The target is a TylF/MycF/NovP-related O-methyltransferase from Alphaproteobacteria.

Target sequence: MATSEIFDMDTNTEALGRRLIEAGYPPLSIKAGNGRVQSGVIRGREPANGYTRGVGLEFGQLARELREHPLYLEALEVSRRRSVVIESRLMNLFLLIAFYFDALQDHNVAEFGAYRGGSSLFMAHLLKRLYPQANMYAFDTFEGMPPVDSSADFHLKGDFSDSDFPGLVQARQQSKLDNLQLVKGLVQDTFPRQVPVGTRFGLAHFDMDIYEPTAYAQSVAWAMMTRGGYFVYDDATVSTCIGATQAVEDLTRSRGLHCEQIYPHFVFRVGL

Starting minibinder sequence: MTKAEIWAKIDVVEDLILALKQNEDDAFANWYFNGKTPESLAAAYAARDEKKREMKKLEKALFKLYDLLS

All structures and outcomes here are computed predictions, not measurements.

## Positions 15 and 24

What happens with threonine in place of the binder's Asp15, which has no stable partner, and lysine in place of Glu24, which rests against target Thr240?

The pair is predicted to be strongly deleterious, so the starting design remains the current lead. No reliable complex emerges. Reversing the charge at position 24 may be responsible, but neither mutation is tested alone.

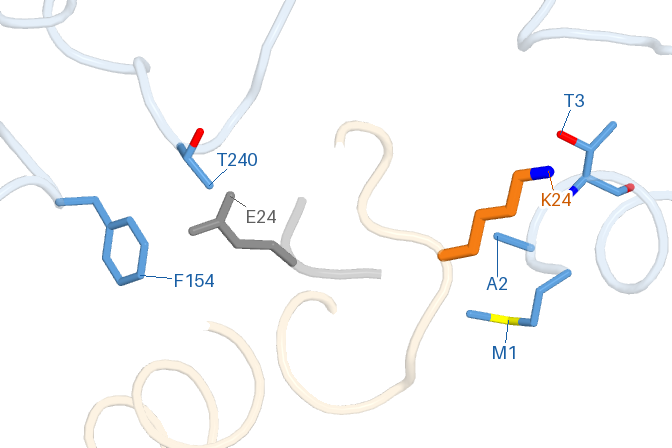
Lysine in place of Glu24 near target Phe154 and Thr240, with the old side chain gray, the new one orange and target residues blue. The close-ups each come from a single predicted structure, whose polar contacts are dashed; only those that persist from model to model count as bonds in the text.

## Position 63

The binder's Phe63 lies against target Arg81, Ser83 and Val84. How does asparagine in its place fare?

It is predicted to strengthen binding, and this variant becomes the current lead. Asn63 hydrogen-bonds with target Arg80, including its backbone, while the binder shifts and its Lys52 loses a salt bridge to target Asp159. A small polar group probably suits this arginine-rich patch better than an aromatic ring.

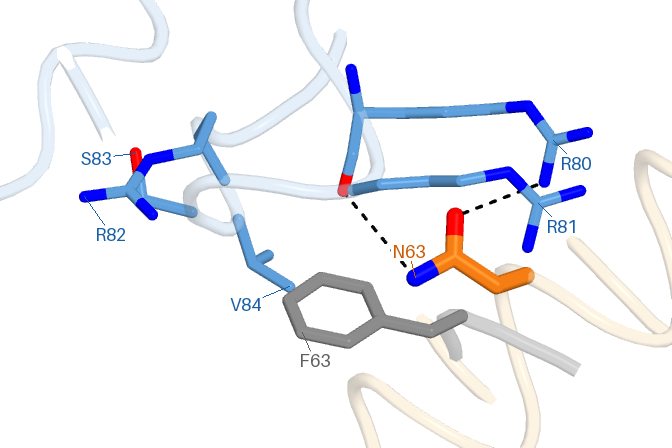
Asparagine in place of Phe63, beside target Arg80 through Val84.

## Positions 25 and 66

Binder Asp25 hydrogen-bonds to target Ser239, and binder Tyr66 touches target Leu76 and Arg80. What follows from leucine in place of Asp25 and glutamate in place of Tyr66?

Affinity is expected to fall sharply. The variant cannot be placed with confidence, and lost hydrogen bonding, lost aromatic packing or both could be the cause.

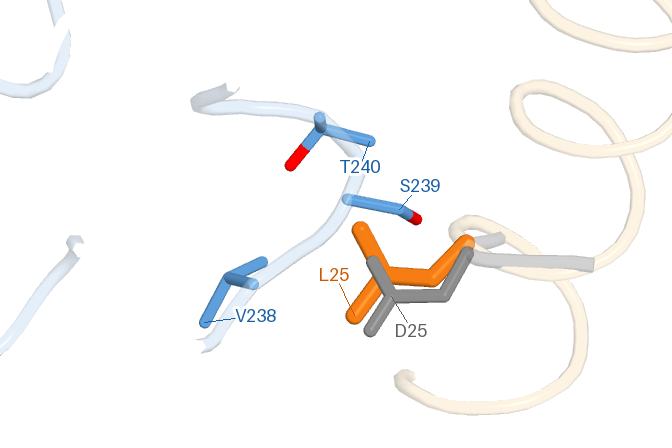
Leucine in place of Asp25, near target Val238, Ser239 and Thr240.

## Positions 11 and 28

Binder Asp11 forms a salt bridge with target Arg67, while binder Phe28 contacts target Phe154 and Thr240. What about glutamate in place of Asp11 and serine in place of Phe28?

Together they are predicted to weaken binding greatly, leaving no dependable pose. Since glutamate keeps the charge, the missing ring is the likelier culprit.

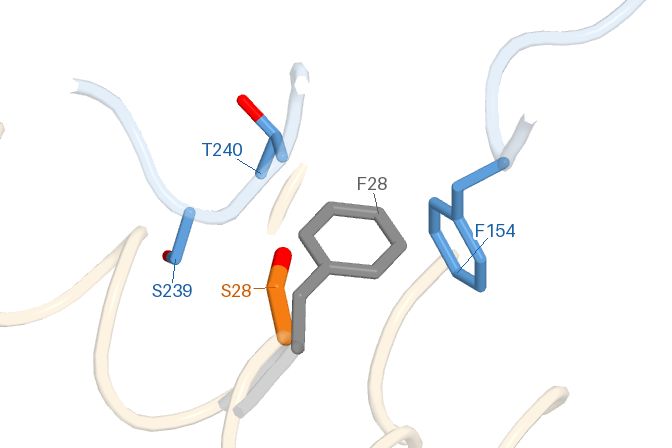
Serine in place of Phe28, near target Phe154, Ser239 and Thr240.

## Position 11

Binder Asp11 pairs with target Arg67 but also sits near the target's like-charged Glu87. What does glutamine in place of Asp11 do?

This mutation is predicted to be highly deleterious. Gln11 still hydrogen-bonds to Arg67, but the binder moves. The salt bridge seems to matter more than relief from repulsion.

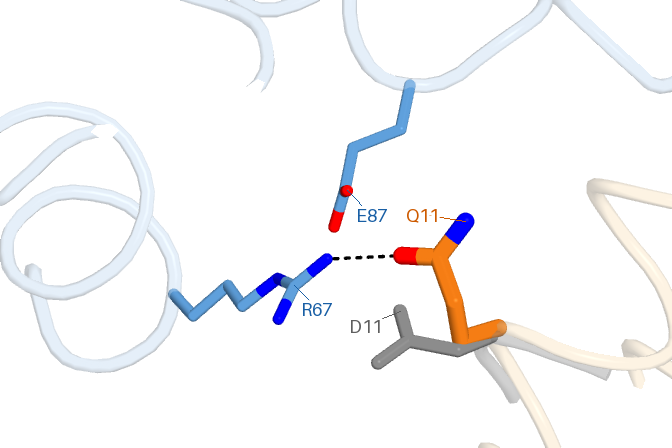
Glutamine in place of Asp11, with target Arg67 and Glu87.

## Positions 25 and 63

The binder's Asp25 and Asn63 hydrogen-bond to target Ser239 and Arg80, respectively. How do serine in place of Asp25 and aspartate in place of Asn63 compare?

They are expected to reduce affinity. Ser25 still bonds to Ser239, and Asp63 gains a salt bridge with Arg80 but stops packing against it and bonding to its backbone. That may be the cost: unlike asparagine's side chain, aspartate's cannot donate a hydrogen bond.

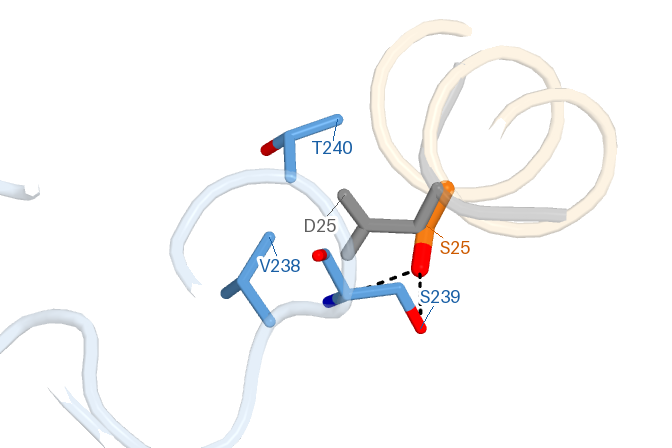
Serine in place of Asp25, beside target Val238, Ser239 and Thr240.

## Position 67

Binder Asp67 makes salt bridges with target Arg80 and Arg81. What is the effect of threonine in its place?

Much weaker binding is predicted. No trustworthy pose is found, plausibly because a neutral hydroxyl cannot replace the charge facing these arginines.

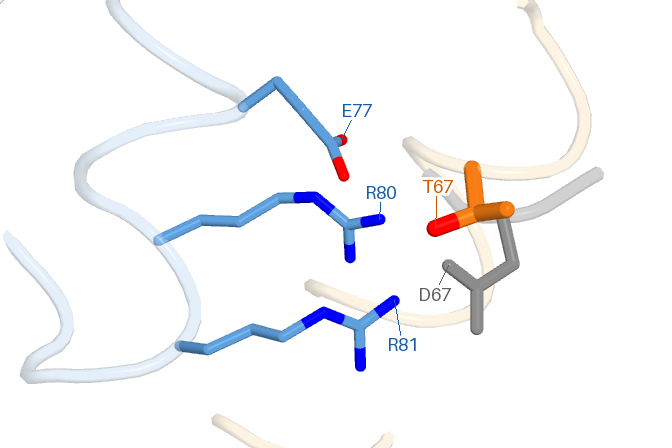
Threonine in place of Asp67, near target Glu77, Arg80 and Arg81.

## Positions 25 and 52

Binder Asp25 bonds to target Ser239, whereas binder Lys52 now only grazes target Asp159. What comes of tyrosine in place of Asp25 and isoleucine in place of Lys52?

The combination is predicted to be deleterious. Tyr25 lies against target Phe154, Ser239 and Thr240, and Ile52 finds no lasting partner. The binder shifts and picks up contacts elsewhere, but its Tyr45 leaves Phe154. The added packing may not repay the lost hydrogen bonds to Ser239.

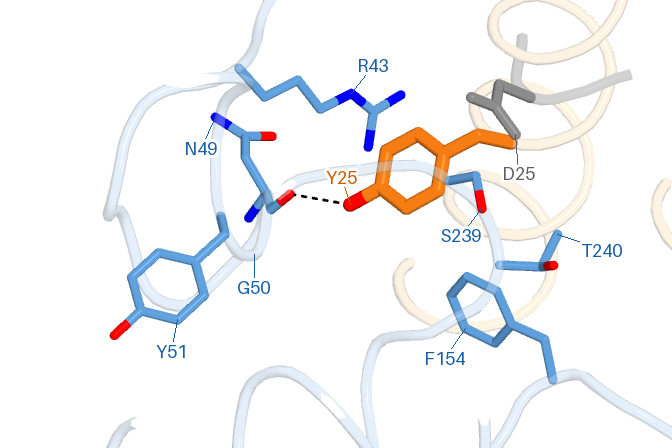
Tyrosine in place of Asp25, with target Phe154, Ser239 and Thr240.

## Positions 7 and 28

Binder Trp7 leans on target Arg67, and binder Phe28 on target Phe154 and Thr240. How does a variant with aspartate in place of Trp7 and leucine in place of Phe28 fare?

A large loss of affinity is expected. The model settles on no convincing complex, suggesting that at least one of these rings is hard to replace.

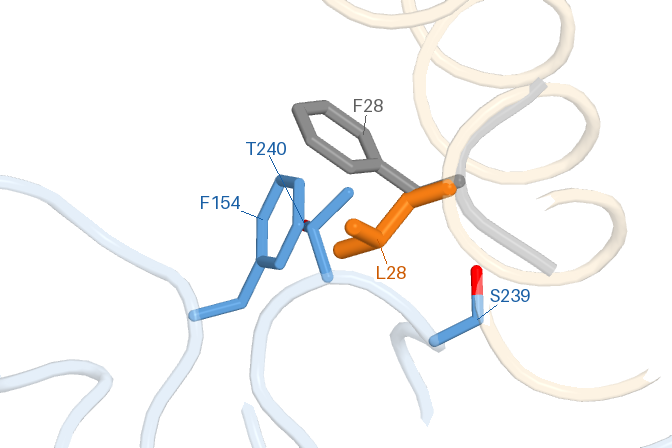
Leucine in place of Phe28, near target Phe154, Ser239 and Thr240.

## Positions 11 and 66

What if the binder has phenylalanine in place of Asp11, the partner of target Arg67, and tryptophan in place of Tyr66, which touches target Leu76 and Arg80?

These mutations are predicted to weaken binding severely, and the pose becomes uncertain. Losing the salt bridge could be enough, as glutamine at position 11 suggests, so tryptophan's own effect is unknown.

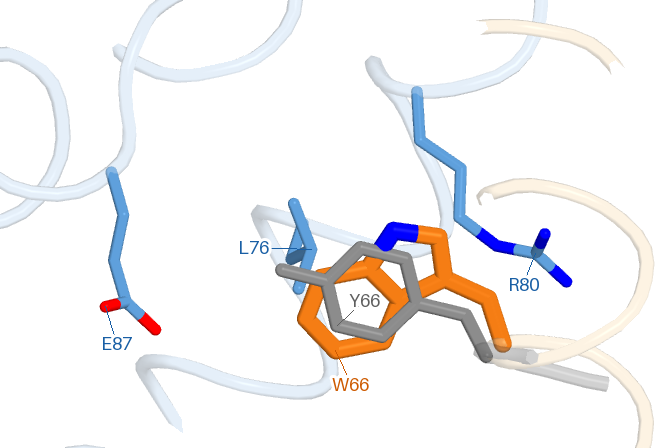
Tryptophan in place of Tyr66, near target Leu76, Arg80 and Glu87.

## Position 67 again

What does leucine do in place of binder Asp67, the charged partner of target Arg80 and Arg81?

It is predicted to be very deleterious and yields no credible pose. With polar and hydrophobic replacements faring alike, the negative charge appears to be what counts.

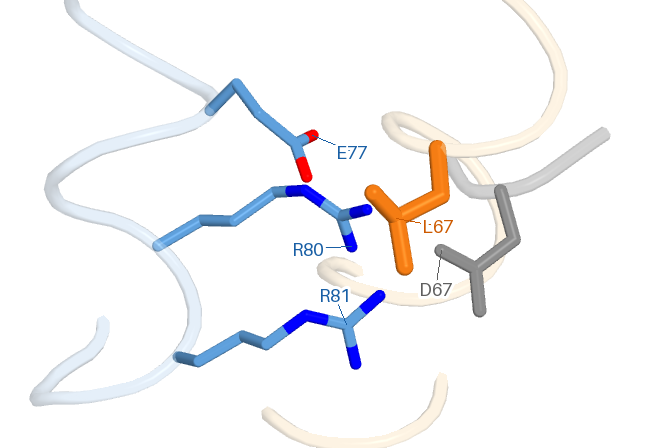
Leucine in place of Asp67, near target Glu77, Arg80 and Arg81.

## Positions 14 and 21

Binder Glu14 touches target Glu87 and bonds to its backbone, while binder Lys21 rests on target Ile86 near Arg89. What results from glutamine in place of Glu14 and glutamate in place of Lys21?

The pair is expected to enhance affinity, and both join Asn63 in the current lead. Gln14 keeps the backbone bond and adds one to Glu87's side chain, and Glu21 forms a salt bridge with Arg89, though binder positions 25 and 63 lose some contacts. Each mutation removes a like-charge pairing, so either or both may contribute.

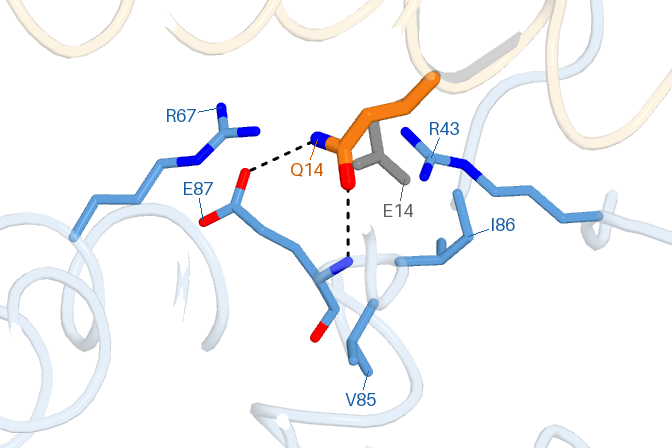
Glutamine in place of Glu14, with target Val85, Ile86 and Glu87.

## Positions 25 and 62

Binder Asp25 bonds to target Ser239, and binder Leu62 sits against target Val84. What happens with serine in place of Asp25 and glutamine in place of Leu62?

Predicted to be beneficial, this variant becomes the current lead. Ser25 keeps hydrogen bonds to Ser239, and Gln62 bonds to the backbone of target Val85. As the binder shifts, its Gln14 trades the bond to Glu87's side chain for one to that same backbone, and its Ile17 meets Val84. Satisfying the loop's backbone may explain the gain.

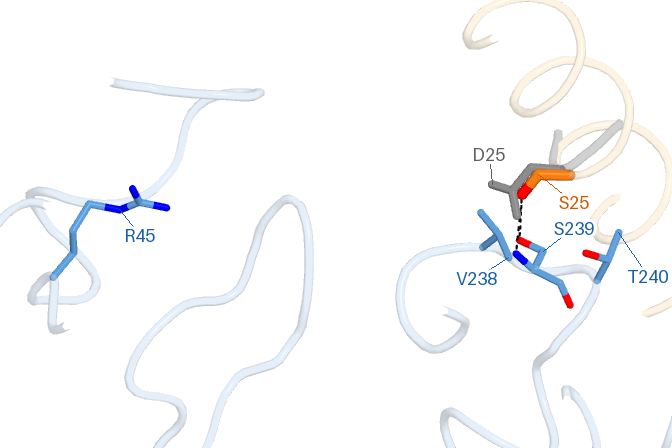
Serine in place of Asp25, with target Val238, Ser239 and Thr240.

## Position 25

Binder Ser25 hydrogen-bonds to target Ser239. What does restoring aspartate in place of Ser25 do?

The mutation is predicted to be neutral, so the current lead keeps serine. Asp25 makes similar hydrogen bonds, which points to Gln62 as the source of the preceding gain and suggests that Asp63 caused the earlier loss.

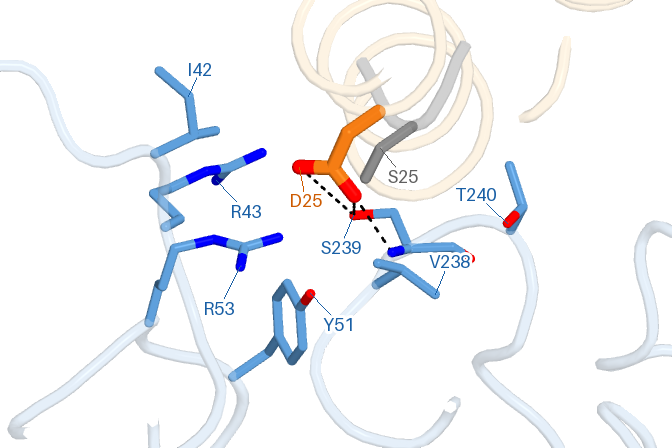
Aspartate in place of Ser25, beside target Val238, Ser239 and Thr240.

## What the target wants

The best design carries Gln14, Glu21, Ser25, Gln62 and Asn63, and is predicted to bind far better than the starting design.

Final sequence: MTKAEIWAKIDVVQDLILALEQNESDAFANWYFNGKTPESLAAAYAARDEKKREMKKLEKAQNKLYDLLS

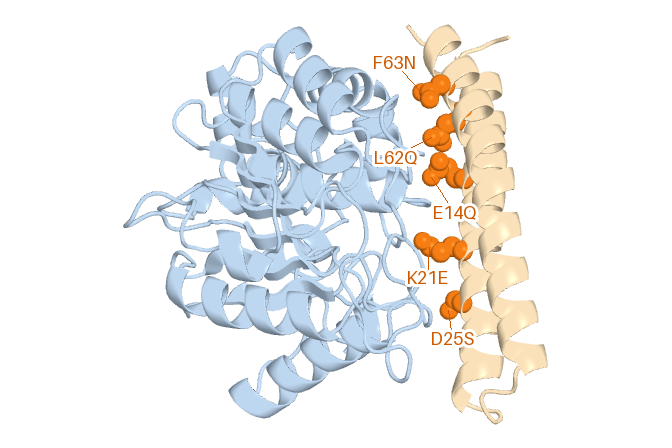
The final complex, with the target pale blue, the binder pale orange and side chains that differ from the start as orange spheres.

The predictions favor acidic binder residues facing target arginines: Asp11 at Arg67, Asp67 at Arg80 and Arg81, and probably Glu21 at Arg89. They favor neutral amides at binder positions 62 and 63, and possibly 14, to bond with the target backbone from Arg80 to Glu87. At position 25, a small hydrogen-bonding residue, serine or aspartate, suits target Ser239.

The binder's aromatic Trp7, Phe28 and Tyr66 seem worth keeping against target Arg67, Phe154 and Leu76, respectively, although each is changed only alongside another mutation. The predictions argue most clearly against removing the charge at 11 or 67, and more tentatively against bulky residues at 25, aspartate at 63, and like charges facing target Glu87 and Arg89.